Mutational analysis of a nanobody designed against a Streptomyces LacI family regulator

The binder covers a mostly helical surface of a LacI family DNA-binding transcriptional regulator from Streptomyces. Two stretches of the target chain form this surface, where leucines and alanines lie among charged arginine, aspartate and glutamate side chains.

Target sequence: MEQAEVNRAGGGRTRKRTARPRQGPSMGDVARLAGVSSQTVSRVSNGFAGVSEETRRLVLAAMRELGY

Starting binder, a nanobody (VHH) of 121 residues: QVQLQESGGGLVQPGGSLRLSCAASGFTFSGNNMYWVRQAPEKGLEWVSTIGGSGSTIYYKESVKGRFTVSRDNAKNTLYLQMNSLKPEDAAQYYCATLRLDSSGIAVFYRGQGTQVTVSS

Predicted structure:
Amino acid sequence: MEQAEVNRAGGGRTRKRTARPRQGPSMGDVARLAGVSSQTVSRVSNGFAGVSEETRRLVLAAMRELGY
Amino acid sequence: QVQLQESGGGLVQPGGSLRLSCAASGFTFSGNNMYWVRQAPEKGLEWVSTIGGSGSTIYYKESVKGRFTVSRDNAKNTLYLQMNSLKPEDAAQYYCATLRLDSSGIAVFYRGQGTQVTVSS
């Protein structure tokens, strides 16, 4: 299981000056692959409990597929 | 069982066009969002386009907007991608895909074998 490896990109907040590579997957790309809004992807990324478990699973799967 | 089969790839010159098709079976095609994704050598999977189950909701990655057109024919269970004004950076293996929960509630990303698009300079 590589779940710990999946969240490595988020470790250590804002250490970098240029944290937004233009060519990497965006939150919008995840949203489009998961069939939800970007707001919903943001809620999942932040651990917001108000997102349904089905939606959370779809969003997390989309993140994994894209390497987000 | 979900089955997706892409076709229509090939070799084209920059500025050329290709039309990709995806035959779908084993699920209710009209009830599912469908996606085109692509993967170039040594790169991660890249989202290209989304089309909603009815065909009325459509999104494109910015770099392909205006050049690519996604469509679906729900009577034929077929997804299409018309690619115009192709550029070398569009060269990739193209997959049609859908993201669904299985009967156990596990999210599964389904895609076919892909079809190769090569753009020669």

Residues are numbered sequentially along each chain, not by an antibody scheme. All structures and binding effects described here are model predictions, and experiments might show otherwise.

In the starting complex, target D29, R32 and L33 meet binder Y35 in CDR1, T50 and Y59 in CDR2, and W47 and K61 in the framework. The binder's CDR3 lies along the target stretch from E54 to E65 and also reaches target L33. Each round mutates the parent sequence, meaning the best design up to that point.

Round 1. S54D replaces a CDR2 serine that has no steady contact with the target. The mutation is expected to help, and it enters the parent sequence. The aspartate makes no lasting contact either, so the contacts do not explain the gain.

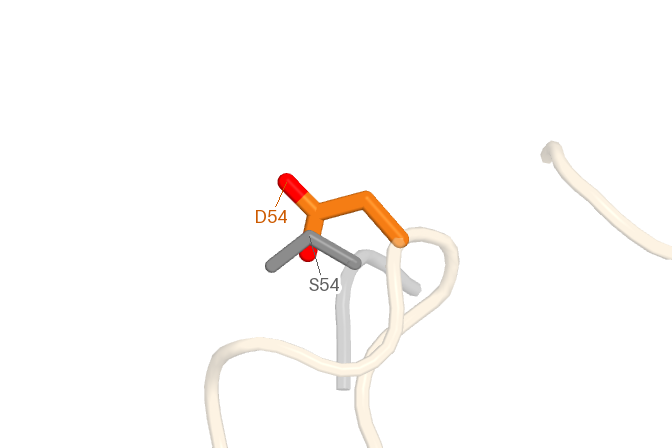
Close-up of S54D, with the old side chain gray and the new one orange; target residues, blue in close-ups, are too distant to be drawn here. Only one of the repeated predictions is pictured each time, with dashes for its possible hydrogen bonds; the text follows the consensus of the predictions, so the two can differ.

Round 2. L101Y changes a CDR3 leucine that rests against target E54 and L58. The variant is expected to be a much weaker binder than the parent sequence and is dropped. It has no reliably predicted position on the target. One possible reason is that the long, rigid tyrosine cannot fit where leucine does.

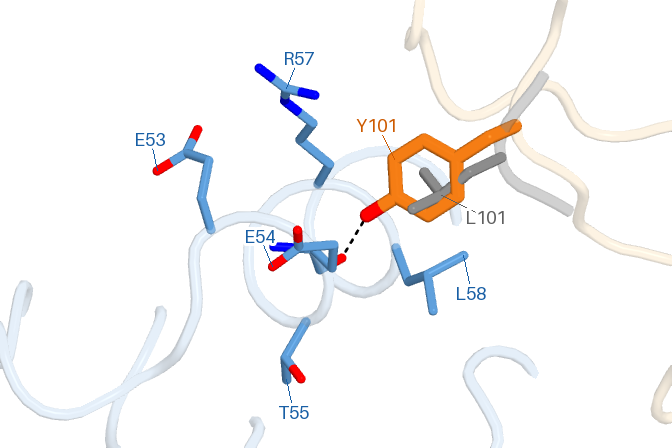
L101Y, shown with target E53, E54, T55, R57 and L58.

Round 3. L101N exchanges the same leucine, beside target E54 and L58, for a small amide. This is expected to hurt greatly, so the leucine stays. The modelled placement is again uncertain. Asparagine is branched like leucine but polar, so the two substitutions together suggest that the site needs both moderate size and a nonpolar surface.

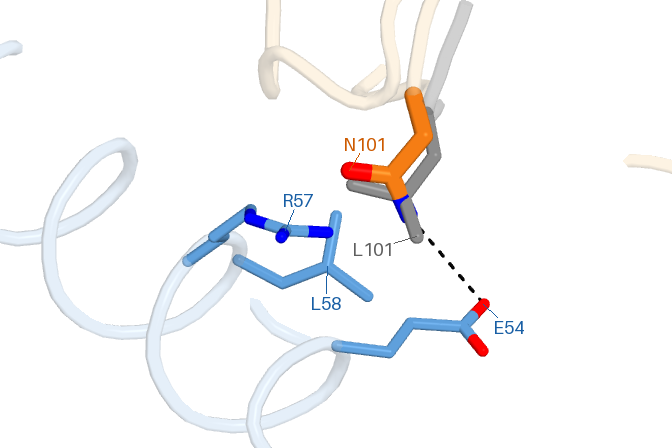
L101N, shown with target E54, R57 and L58.

Round 4. Y59G removes the CDR2 ring that lies against target R32. Much weaker binding is expected, and the parent sequence is unchanged. No dependable complex emerges. An aromatic ring offers a broad face to an arginine side chain, and glycine probably leaves target R32 without that support while also loosening the binder's backbone.

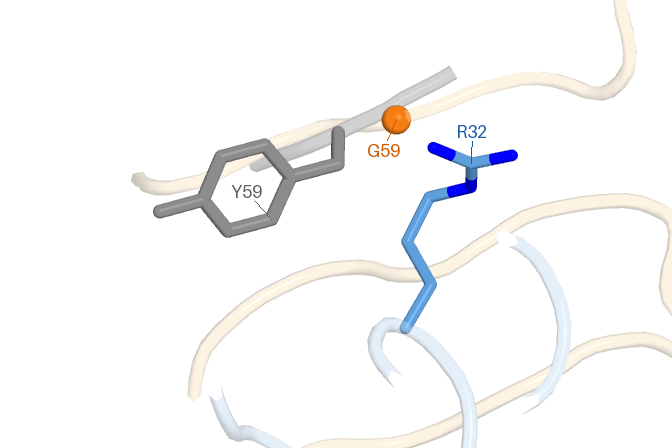
Y59G beside target R32.

Round 5. G105E adds an acidic side chain to a CDR3 glycine whose backbone hydrogen-bonds to target R57. The mutation is expected to hurt and is not kept. The glutamate nevertheless preserves the backbone bond and adds a salt bridge to the same arginine, so the contacts alone do not account for the loss. The new pairing may not repay the cost of stripping water from the charges or restricting a flexible loop.

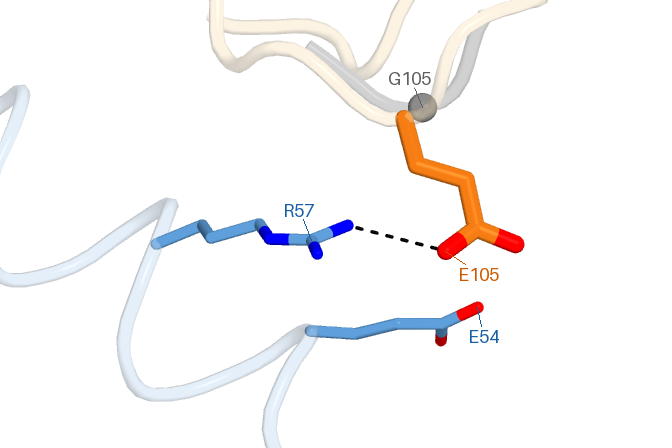
G105E with target E54 and R57, the old binder overlaid on the new pose.

Round 6. T50I alters a CDR2 threonine that hydrogen-bonds to the backbone of target R32. The expected result is a far weaker binder, and threonine is retained. The variant cannot be placed with confidence. Isoleucine keeps the branched shape but is larger and has no hydroxyl, so it likely crowds a polar backbone group that it can no longer bond to.

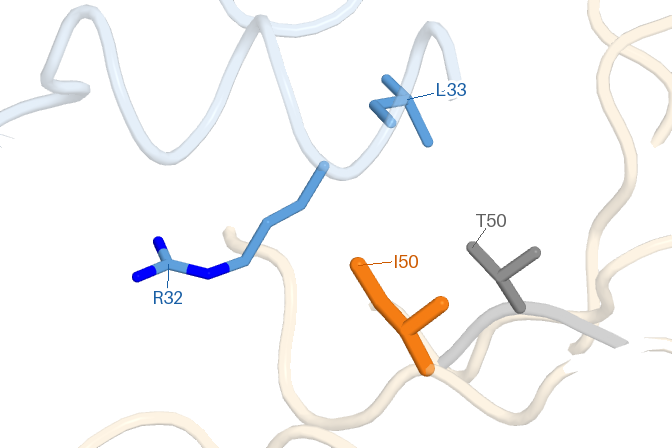
T50I beside target R32 and L33.

Round 7. L101H and F109I change two CDR3 residues: the leucine touches target E54 and L58, and the phenylalanine touches target L33 and E65. Together they are expected to hurt severely, and neither is kept. The prediction yields no trustworthy contacts. A polar ring at binder position 101 would plausibly share the drawbacks of tyrosine and asparagine, but its effect cannot be separated from that of F109I.

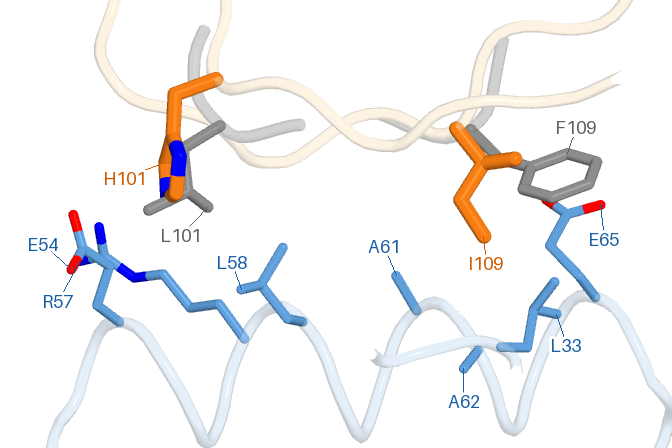
L101H and F109I overlaid on the earlier design's pose, with target residues including L33, E54, L58 and E65.

Round 8. N33L replaces a CDR1 asparagine that only grazes target G35, while A107E replaces a CDR3 alanine nestled against target R57 and L58. This variant is expected to bind much more weakly and is set aside. Its position on the target is unresolved. Glutamate could in principle pair with the arginine, but it may be too large and polar for the alanine's place. N33L may also contribute.

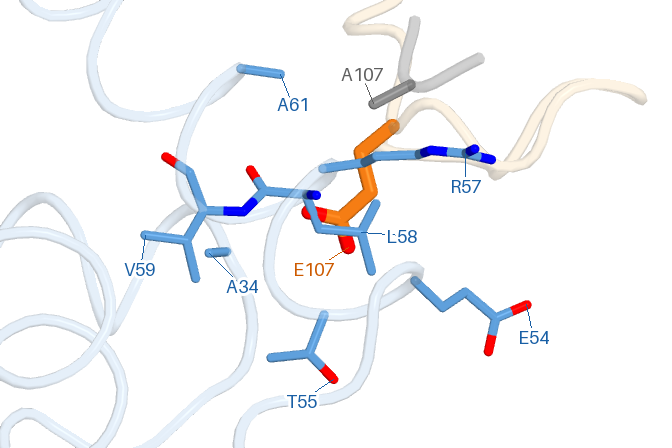
A107E overlaid on the earlier design's pose, with target residues including E54, R57, L58 and A61.

Round 9. F109K puts a lysine in place of the CDR3 ring that contacts target L33 and E65. A large loss of binding is expected, so the parent sequence keeps its phenylalanine. Although lysine complements the charge of target E65, no reliable bound arrangement is found. The inference is that nonpolar coverage of target L33 matters more here than a possible salt bridge.

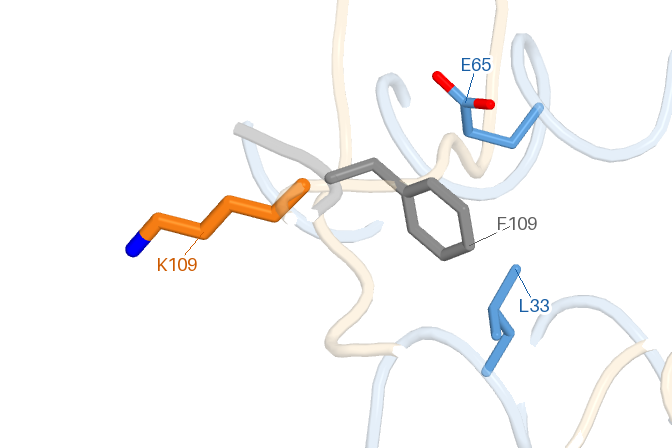
F109K overlaid on the earlier design's pose, with target L33 and E65.

Round 10. G31D in CDR1 and S56R in CDR2 add charges at positions with no persistent target contact. Binding is expected to stay about the same, and the parent sequence is not replaced. The binder shifts on the target, but neither new side chain engages it steadily. Both positions probably lie outside the working interface, although opposing effects could also cancel.

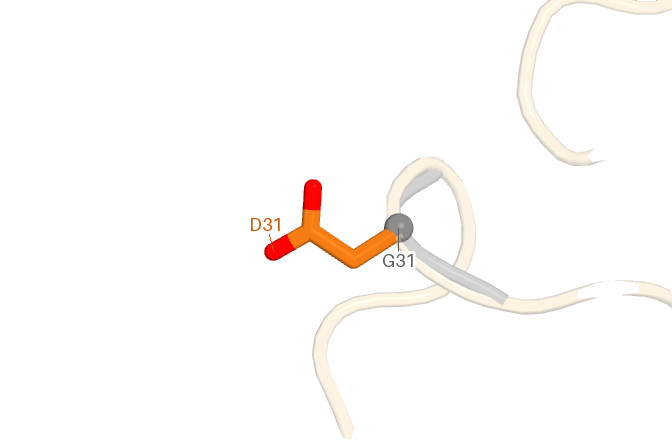
G31D with the old binder overlaid on the new pose and no target residue near enough to draw.

Round 11. Y59N shortens the CDR2 residue lying against target R32, and L99Q puts an amide in place of a CDR3 leucine that contacts target L58. The pair is expected to hurt greatly and is discarded. The new side chains cannot be located reliably. Both mutations trade packing surface for a polar group, so either or both could be responsible.

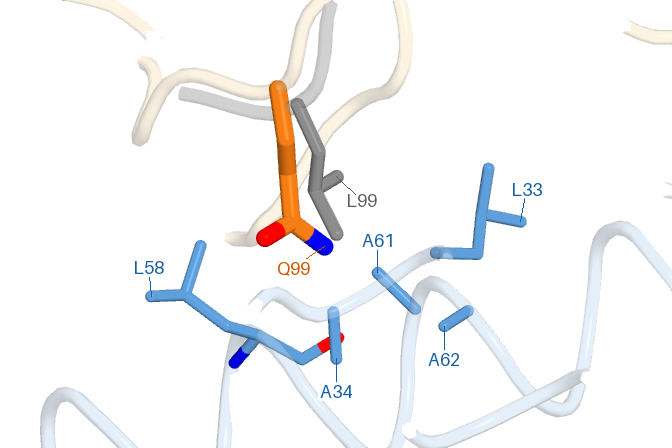
L99Q overlaid on the earlier design's pose, with target L33, A34, L58, A61 and A62.

Round 12. Y35F removes the hydroxyl from a CDR1 tyrosine that both presses against target L33 and hydrogen-bonds to its backbone. It comes with R100M, at a CDR3 position that only brushes target L58. The variant is expected to be a stronger binder, and both mutations join S54D in the parent sequence. The binder repositions, with its F35 still against target L33 but without the hydrogen bond, and its M100 still in marginal contact with target L58. That bond appears dispensable, though the gain cannot be assigned to either mutation alone.

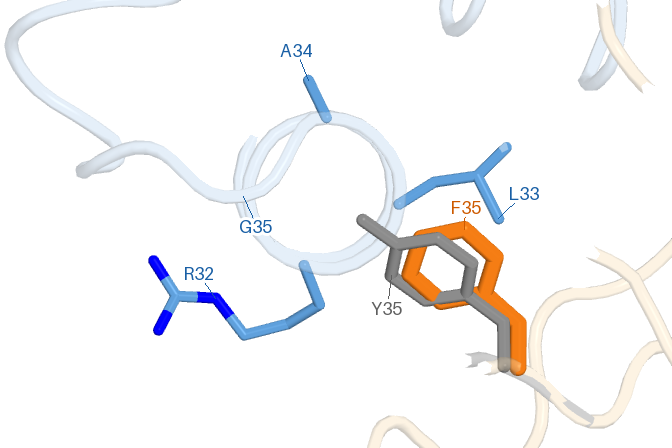
Y35F, shown with target R32, L33, A34 and G35.

Round 13. L99G and F109V shrink two CDR3 side chains, the first in contact with target L58 and the second with target L33 and E65. The design is expected to be far weaker than the parent sequence, which stands. No well-defined complex is predicted. Removing so much hydrophobic bulk probably leaves the target's leucines poorly covered, but each mutation's share is unknown.

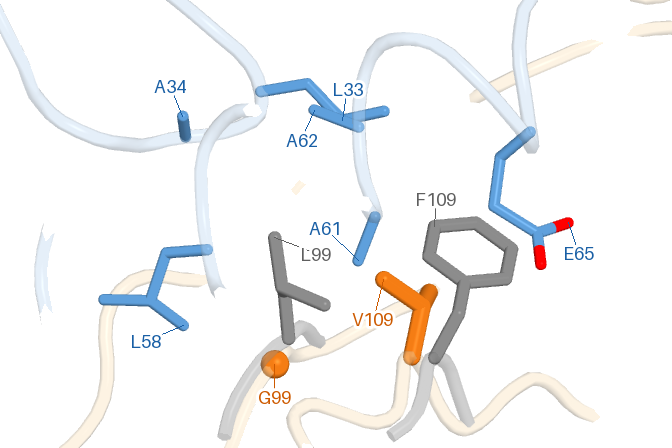
L99G and F109V overlaid on the earlier design's pose, with target residues including L33, L58, A62 and E65.

Round 14. F35W enlarges the CDR1 ring that sits against target L33. It is expected to hurt substantially and is not carried forward. The prediction does not settle on a binding position. Tryptophan is also largely hydrophobic, which points to its size or shape as the likely difficulty.

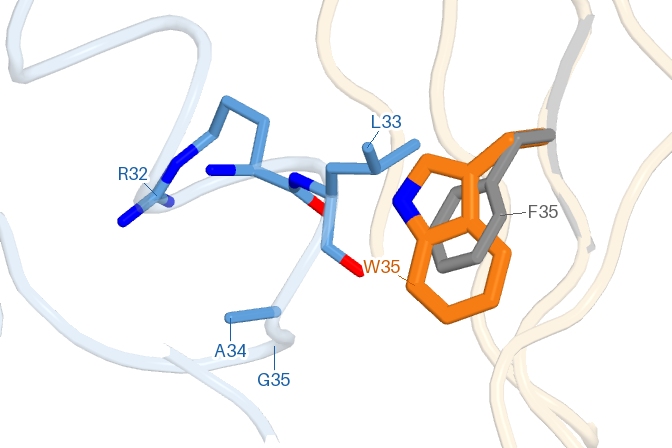
F35W, shown with target R32, L33, A34 and G35.

Round 15. N33I changes the CDR1 asparagine at the edge of target G35, and F109L changes the CDR3 phenylalanine against target L33 and E65. Expected binding falls sharply, and both mutations are dropped. The bound geometry is too uncertain to interpret. Leucine may be unable to replace the flat ring, consistent with the other variants at binder position 109. However, binder N33 has also been changed only in variants that fare poorly, so it may matter too.

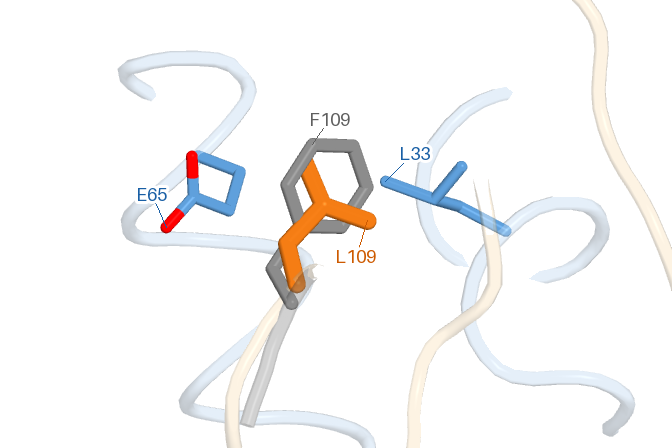
F109L overlaid on the earlier design's pose, with target L33 and E65.

Round 16. F35I swaps the CDR1 ring against target L33 for a smaller, branched aliphatic side chain. The variant is expected to be a much stronger binder and becomes the parent sequence. Isoleucine keeps the contact, the binder moves on the target, and its framework W47 now also reaches target L33. A compact side chain may let that leucine settle more closely among its binder neighbors. This reading agrees with the result for tryptophan and with the tolerated loss of the tyrosine hydroxyl.

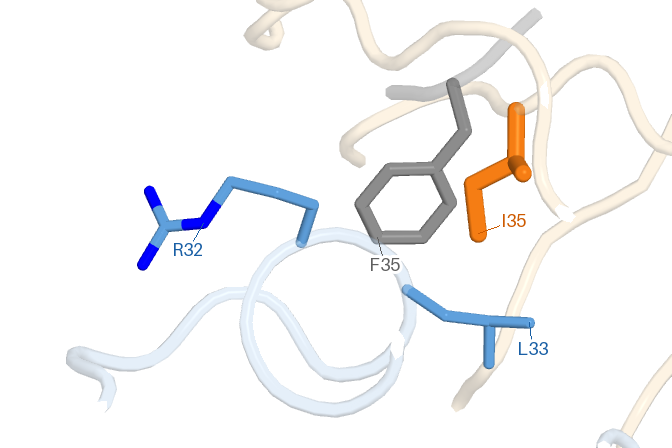
F35I beside target R32 and L33.

Round 17. Y59F removes the hydroxyl from the CDR2 tyrosine, which in this parent sequence hydrogen-bonds to target R32 as well as lying against it. L101D places an acid at the CDR3 position touching target E54 and L58. The combination is expected to hurt greatly and is rejected. In the shifted complex, binder F59 still contacts target R32 but lacks the hydrogen bond. Binder D101 forms a salt bridge with target R57, but it loses the leucine's packing and sits near the like charge of target E54. The salt bridge between binder K61 and target D29 also disappears. These costs probably outweigh the new pairing, although neither mutation is tested alone.

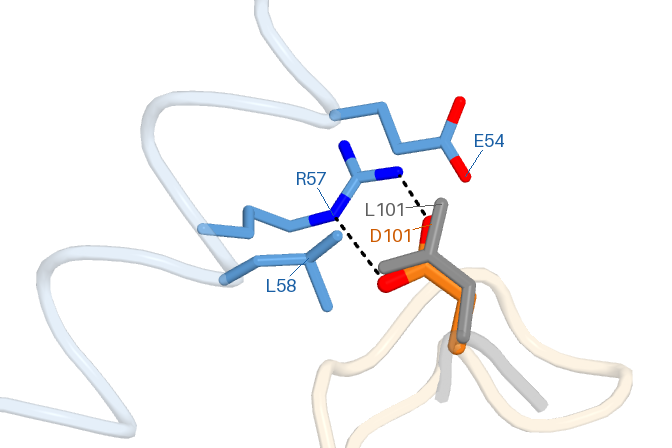
L101D, shown with target E54, R57 and L58.

The best design is the one from round 16, which differs from the start by Y35I, S54D and R100M. Its interface is predicted with confidence, and it is expected to be a much stronger binder than the starting nanobody.

Final sequence: QVQLQESGGGLVQPGGSLRLSCAASGFTFSGNNMIWVRQAPEKGLEWVSTIGGDGSTIYYKESVKGRFTVSRDNAKNTLYLQMNSLKPEDAAQYYCATLMLDSSGIAVFYRGQGTQVTVSS

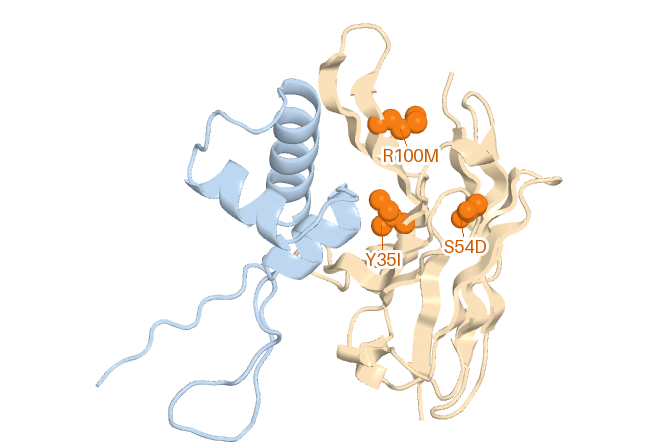
The whole final complex, with the target pale blue, the binder pale orange and side chains that differ from the start as orange spheres.

Against this target, the predictions favor closely fitted nonpolar coverage of its L33 and L58. Binder I35, W47 and F109 gather around target L33, with a compact aliphatic residue preferred at position 35 and phenylalanine preferred at 109. Binder L99 spans target L33, A34, L58 and A62, while binder L101 and A107 also cover target L58. Leucine is the favored residue at binder position 101. The case for leucine at 99 and a small residue at 107 is less direct, since it rests on paired mutations.

Around this core, the predictions favor keeping the binder's T50 hydroxyl for the backbone of target R32, its Y59 for packing and hydrogen bonding with that arginine, and its G105 for a backbone bond to target R57. In the final model, binder K61 and E46 form salt bridges with target D29 and R22, respectively, while binder R38 and K43 lie near the like charge of target R22. None of these framework positions is tested by mutation.

The predictions disfavor tryptophan at binder position 35, bulky or polar replacements at 101, and the loss of the rings at 59 and 109. They also argue against adding a charge to the interface merely because an opposite charge lies nearby, since both variants in which a mutated residue gains a salt bridge to target R57 are expected to bind more weakly.